The target is a bacterial CoA-binding domain-containing protein, with this sequence: MTEKPIDILKKVRSIAIVGISKNVEKDSYAVMQFLLENGYDVFPVNPNYKNELILGRKCSAYLNDIDENIDMVDIFRKKNLYTT

The starting design was an 89-residue minibinder: MKKRYELIDVEIVEISFEELKELIRELFPDTADDVIDFAKKNKDKVLNPDNPEPKVLLLTDPDENIKILLLPSEGGKPRAIIFRYREIN

Structure prediction before any mutation:
């Protein structure tokens, strides 16, 4: 029996969010807030917000600056600048 | 009011580590080197389902309404589960 994605995801405790936004209307912000509310250890990552607090968590510039174990990386693509 | 989404399509593909790197570079050109370095350091954990502490990559393209979940799979080949969705709110 193949392990279901949900069973793998249940093992995750620490999550880095790359491309996190401070804009409360962005999906990345809503995702970070939801994960924190559900007890995950969330590490925001965005060079634009280095050392700033996002939802009470200090933001790293790069994923590889985080010296903690990370189980999952959630990576958000920047909005396409050529779209109107 | 919370956003609602409709799942339009799910595709499951096997990809190589080289294909994974190309995908990351294409989707996230600004952060690709950072993410690829993480994936290389954790290659065994990202690609090996027998590892007791598997690493999960979730790639999100909000402009195309795509999420790609990368899971370890049996036999050392990663699987990419591609979700295409649309907002209905």
């Amino acid at each position: 029996m193949t392990e279901k994605p949900i069973d793998i995801l249940k093992k995750v405790r620490s999550i880095a969010i790359v491309g996190i936004s401070k804009n409360v209307e962005k999906d990345s912000y809503a995702v970070m807030q939801f994960l924190l509310e559900n007890g995950y250890d969330v590490f925001p990552v965005n060079p634009n917000y280095k050392n700033e607090l996002i939802l009470g968590r200090k933001c790293s510039a790069y994923l590889n600056d985080i010296d903690e174990n990370i189980d999952m990386v959630d990576i958000f693509r920047k909005k396409n600048l050529y779209t109107t | 009011m919370k956003k609602r989404y409709e799942l339009i399509d799910v595709e499951i593909v096997e990809i190589s580590f080289e294909e994974l790197k190309e995908l990351i570079r294409e989707l996230f050109p600004d952060t690709a080197d950072d993410v690829i370095d993480f994936a290389k350091k954790n290659k065994d954990k990202v690609l090996n389902p027998d590892n007791p502490e598997p690493k999960v990559l979730l790639l999100t393209d909000p402009d195309e309404n795509i999420k790609i979940l990368l899971l370890p799979s049996e036999g050392g080949k990663p699987r990419a589960i591609i979700f295409r969705y649309r907002e209905i709110n």

The site centered on a target strand running from Met72 to Phe76. The binder's second strand paired with it through backbone hydrogen bonds from Val56, Leu58 and Thr60. Nearby, the target offered hydrophobic side chains such as Val18 and Leu63, and a basic loop starting at Arg77. All structures and binding effects here come from computation, not experiment.

The first mutant changed the binder's Leu27 to Ile, Asp30 to Glu and Asp37 to Gly. Leu27's backbone had hydrogen-bonded to the target's Arg77, Asp30 had rested against Lys78 in a salt bridge, and Asp37 had grazed Asn64. Predicted binding was reduced. Ile27 touched Arg77 without the hydrogen bond, Glu30 kept the bridge, and Gly37 made no lasting contact. Glycine may have loosened the second helix, where Asp34 lost a hydrogen bond to the target's Asn64.

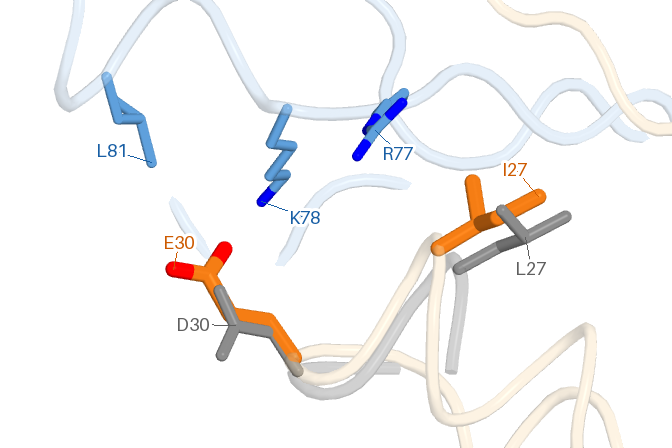
Asp30 to Glu and Leu27 to Ile near Arg77 and Lys78, with old side chains gray, new ones orange and target residues blue. Throughout, dashed lines are the polar contacts of just the one model drawn; the text counts only contacts that most of the models share.

Next came Lys55 to Gln, Val56 to Ile and Asp63 to Val. Lys55 had hydrogen-bonded to the target's Asn69 and Ile70, Val56 had lain against Met72, and Asp63 against Lys79. This mutant underperformed in silico. Its placement on the target was uncertain, and the responsible substitution could not be identified.

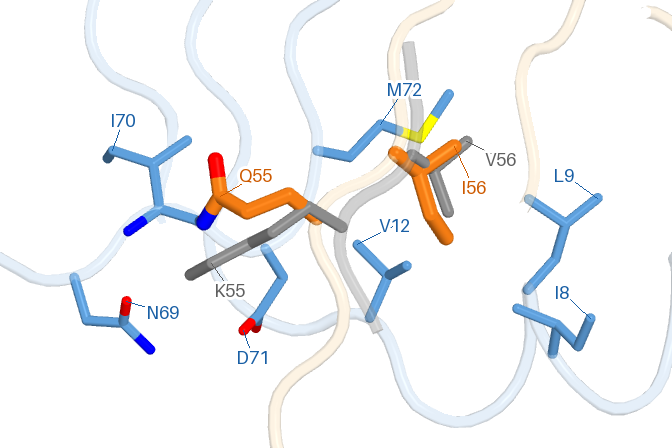
Val56 to Ile and Lys55 to Gln beside the target's Asn69 through Met72.

Thr31, which sat against the target's Val18, was changed to Ser. Computed binding stayed about level. Serine only brushed Val18, suggesting that threonine's extra methyl group contributed little.

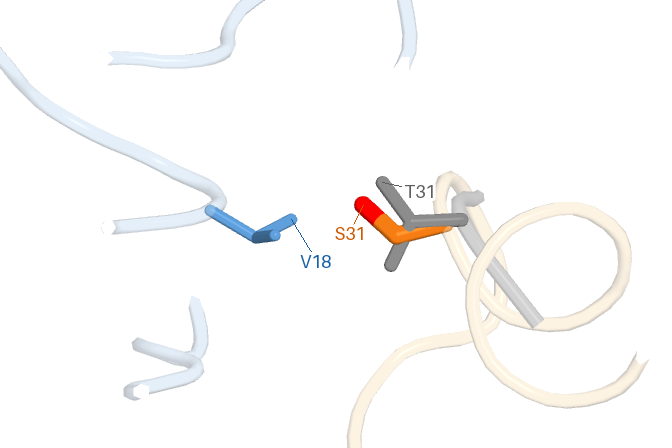
Thr31 to Ser beside the target's Val18.

Another mutant combined Lys55 to Ile, Thr60 to Gly and Lys67 to Ala. Lys55 had bonded to the target's Asn69 and Ile70, Thr60 had paired with Ile75 and Arg77 while touching Phe76, and Lys67 had skimmed Phe76. Predicted binding fell sharply, and no reliable complex emerged. Flexible glycine may have destabilized the pairing strand, though it was not tested alone.

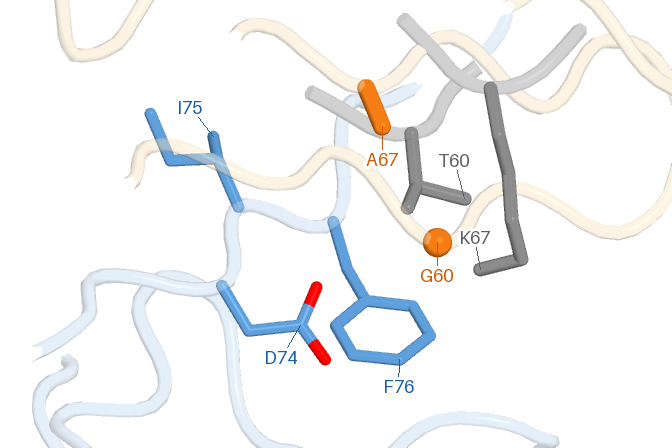
Thr60 to Gly and Lys67 to Ala near the target's Asp74, Ile75 and Phe76.

Glu26 to Asp, Val35 to Ser and Leu69 to Ser were tried together. Val35 had nestled against the target's Ile75, Glu26 had scarcely reached Arg77, and Leu69 had no regular partner. The mutant was predicted to bind far more weakly. Its pose was unresolved, but replacing hydrophobic side chains with serine plausibly weakened both the interface and the binder's own core.

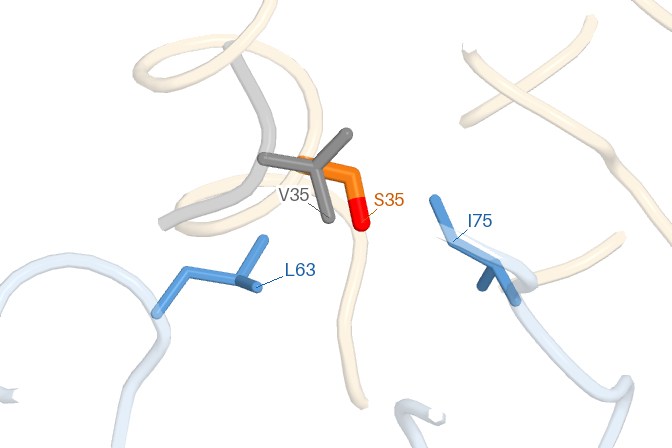
Val35 to Ser near the target's Leu63 and Ile75.

Phe28, in a binder loop, lay across the target's Ile75, Phe76 and Arg77. Changing Phe28 to Met was predicted to impair binding. Methionine retained only the Ile75 contact, and the binder's Thr31 lost touch with Val18. A flexible chain apparently covered this patch less well than a flat ring.

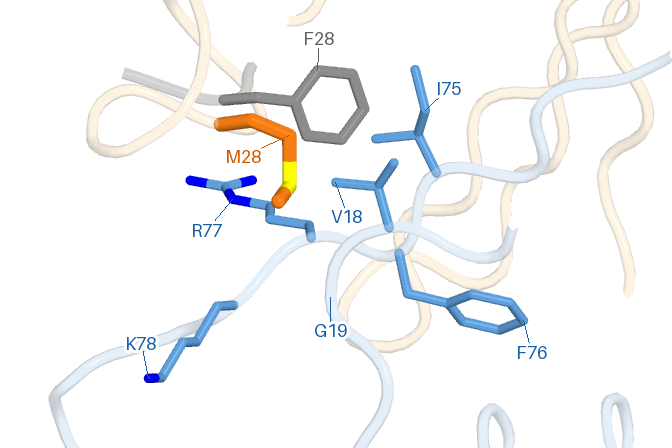
Phe28 to Met among the target's Val18, Ile75, Phe76 and Arg77.

The same position changed again with Phe28 to Tyr, alongside Leu59 to Val and Asp63 to Ile. Leu59 had shared the target's Ile75 with Phe28, while Asp63 had touched Lys79. Computed binding went down, with no dependable pose. A hydroxyl on the ring or a shorter side chain at 59 could each have disturbed the packing around Ile75.

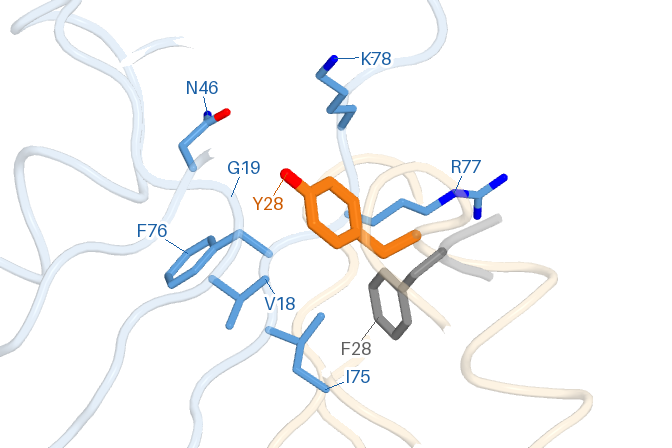
Phe28 to Tyr near the target's Val18, Ile75, Phe76 and Arg77.

Leu27 to Ile returned, now with Val35 to Ile and Lys67 to Ala. The original residues had met the target's Arg77, Ile75 and, faintly, Phe76, respectively. This combination underperformed in silico. The binder's position was too uncertain to reveal a cause, although both isoleucines preserved hydrophobicity, so shape may have mattered.

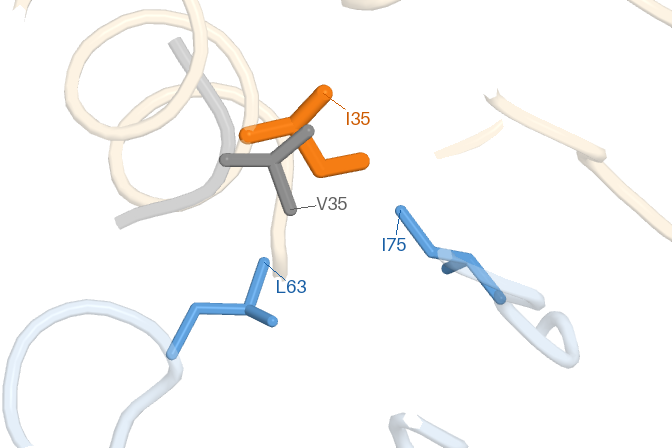
Val35 to Ile near the target's Leu63 and Ile75.

Leu27 to Val was then tested alone, at the residue whose backbone bonded to the target's Arg77. Predicted binding was reduced, and the complex could not be modelled with confidence. Valine and isoleucine branch close to the backbone and suit helices less well than leucine, which could explain why every mutant at this helical position fared worse.

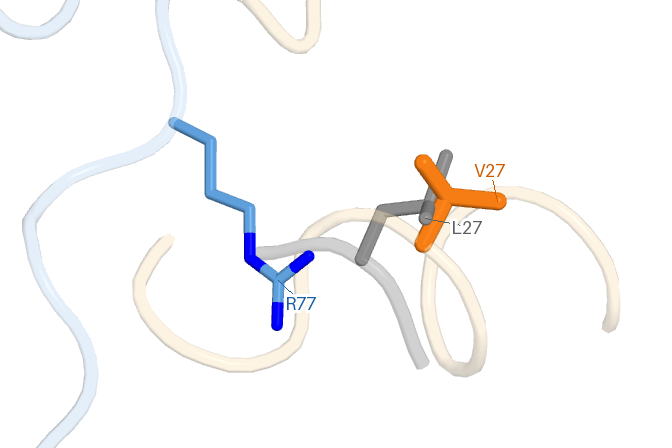
Leu27 to Val beside the target's Arg77.

Lys55 to Phe replaced a residue that had hydrogen-bonded to the target's Asn69 and Ile70 and leaned on Asp71. Predicted binding was essentially unchanged. The ring made only glancing contacts, but the binder's Lys45 picked up Asn69 and its Pro54 reached Val12. These gains may have offset the losses, which included Asp30's salt bridge to the target's Lys78.

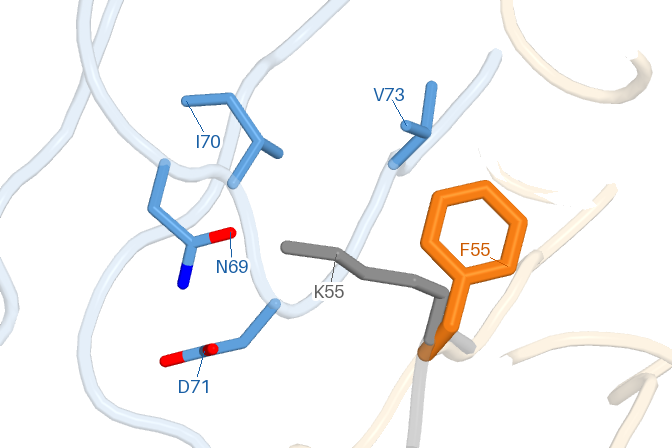
Lys55 to Phe near the target's Asn69, Ile70, Asp71 and Val73.

Asp61, which formed a salt bridge with the target's Arg77, became Tyr. The mutant was predicted to bind more weakly. Tyrosine still lay against Arg77, but the charge pairing was gone with nothing replacing it, a likely cost. The binder's Lys3 and Tyr5 also lost their bonds to the target's Asp27.

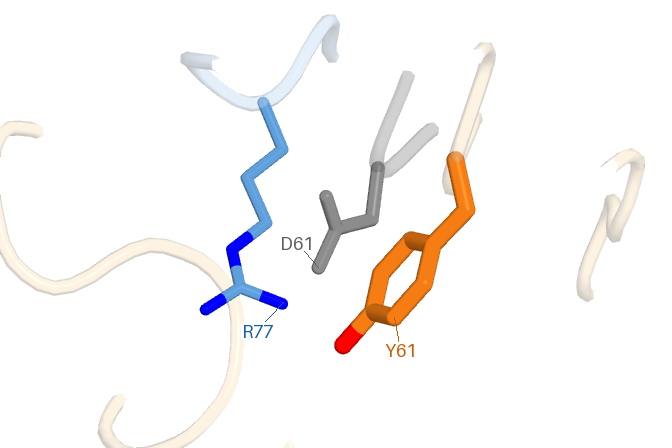
Asp61 to Tyr beside the target's Arg77.

Leu47 to Thr altered a residue of the second helix that had no persistent contact with the target. Predicted binding improved greatly, and this mutant became the running best. Threonine made no lasting contact either, and the binder's Lys55 lost some packing against the target's Ile70 and Asp71. The contacts do not explain the gain, which may reflect a change in the binder's own fold.

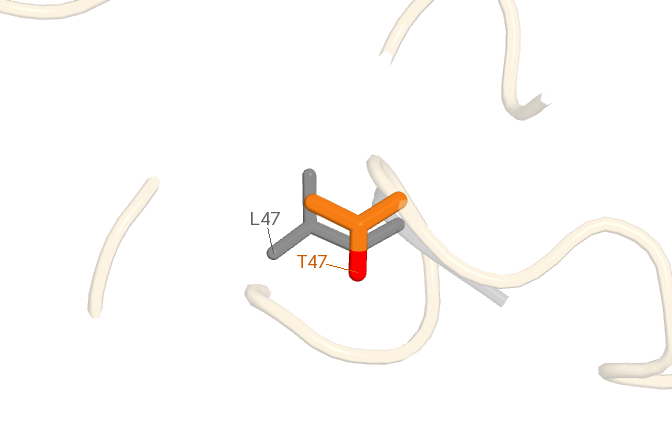
Leu47 to Thr, with no target residue close enough to be drawn.

Onto that background went Glu14 to Asp, Thr31 to Ser and Thr60 to Arg. Glu14 had no stable target partner, Thr31 had touched Val18, and Thr60 had paired with the target's strand beside Phe76. Computed binding went up, and all three were carried into the new running best. Arg60 kept the backbone pairing and Phe76 contact while adding a salt bridge to the target's Asp74. Ser31 touched Val18 and Ile75 lightly, and Asp14 remained unengaged. The bridge is the likeliest explanation, but Arg60 was never tested alone.

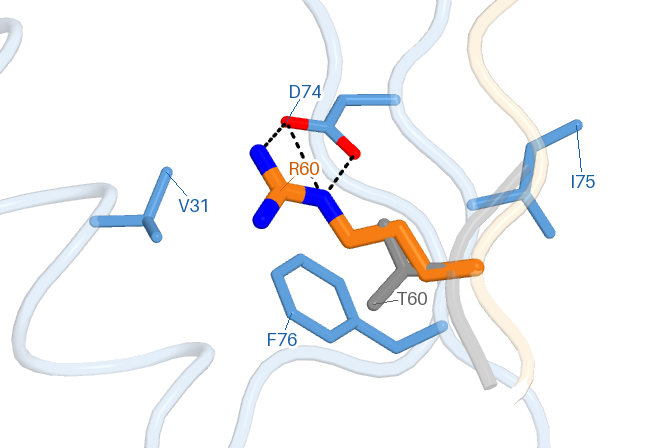
Thr60 to Arg near the target's Val31, Asp74, Ile75 and Phe76.

Asp30 to Glu was revisited by itself, at the salt bridge to the target's Lys78. Computed binding held steady against the running best, so the substitution was not kept. Glutamate made the same bridge, suggesting that either acid could reach the lysine.

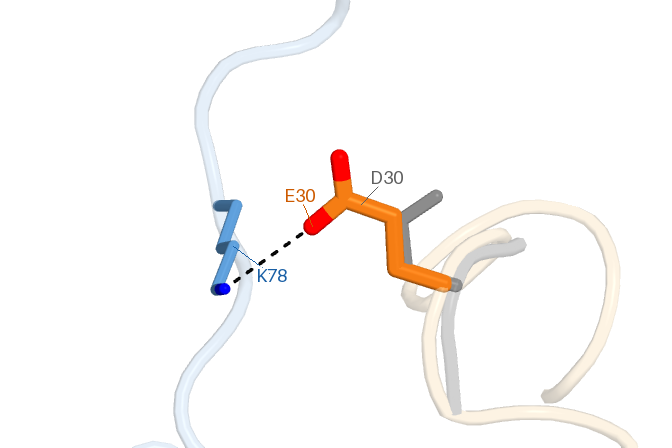
Asp30 to Glu beside the target's Lys78.

Asp61 to Leu changed the acid paired with the target's Arg77. Predicted binding was about the same, and Asp61 stayed. Leucine hardly touched Arg77 and Asp30 lost its bridge to the target's Lys78, but the binder's Glu64 took over the pairing with Arg77. That replacement, absent with tyrosine in the earlier background, may explain the tolerance.

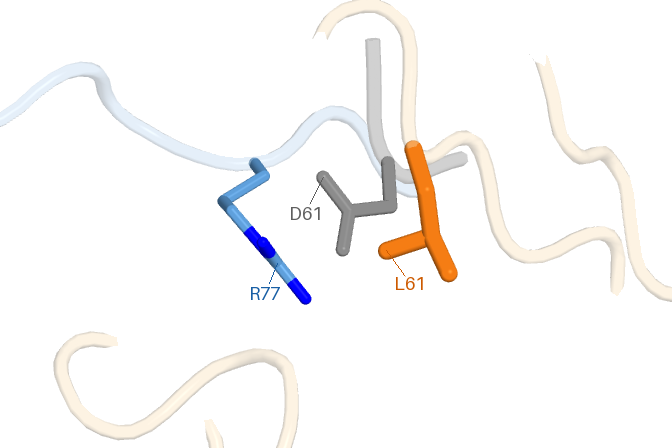
Asp61 to Leu beside the target's Arg77.

Phe38, seated against the target's Leu63, Ile70 and Val73, was changed to Tyr. The mutant matched the running best in silico without displacing it. Tyrosine kept Leu63 and Val73 and traded packing against Ile70 for a hydrogen bond to its backbone, apparently an even exchange.

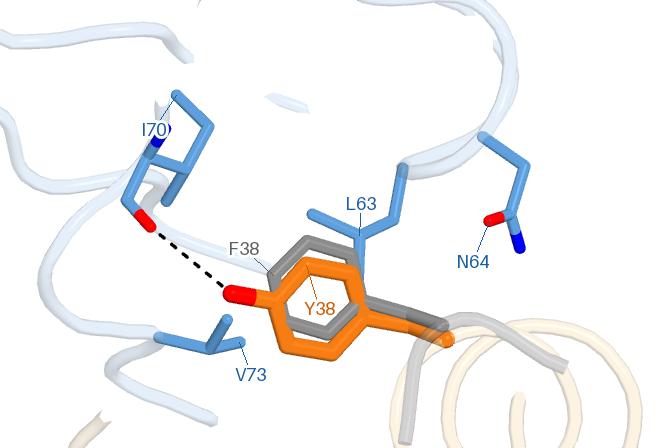
Phe38 to Tyr among the target's Leu63, Asn64, Ile70 and Val73.

The best design overall carried Glu14 to Asp, Thr31 to Ser, Leu47 to Thr and Thr60 to Arg. It was predicted to bind far more tightly than the start, with a confidently modelled interface. Its sequence was: MKKRYELIDVEIVDISFEELKELIRELFPDSADDVIDFAKKNKDKVTNPDNPEPKVLLLRDPDENIKILLLPSEGGKPRAIIFRYREIN

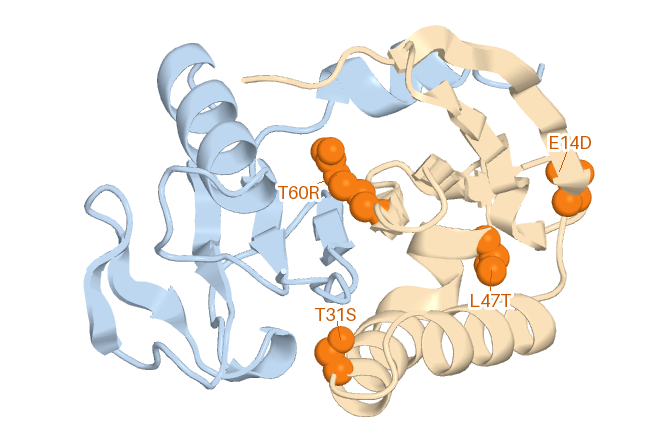
The final complex, with the target pale blue, the binder pale orange and side chains that differ from the start as orange spheres.

For this target, the predictions favor a binder strand that pairs through positions 56, 58 and 60, probably with arginine at 60 to meet the target's Asp74. Around the target's Ile75, they favor hydrophobic Phe28, Val35 and Leu59, with leucine at 27 and either Phe or Tyr at 38. Binder acids at 30 and at or near 61 suit the target's Lys78 and Arg77, while Asp34, never varied, hydrogen-bonds to its Leu63 and Asn64. Away from the interface, threonine is strongly preferred to leucine at 47.

The predictions argue against valine at 27, methionine at 28 and tyrosine at 61. On the weaker evidence of combined substitutions, they also discourage glycine in the pairing strand or second helix, and serine in place of Val35 or Leu69.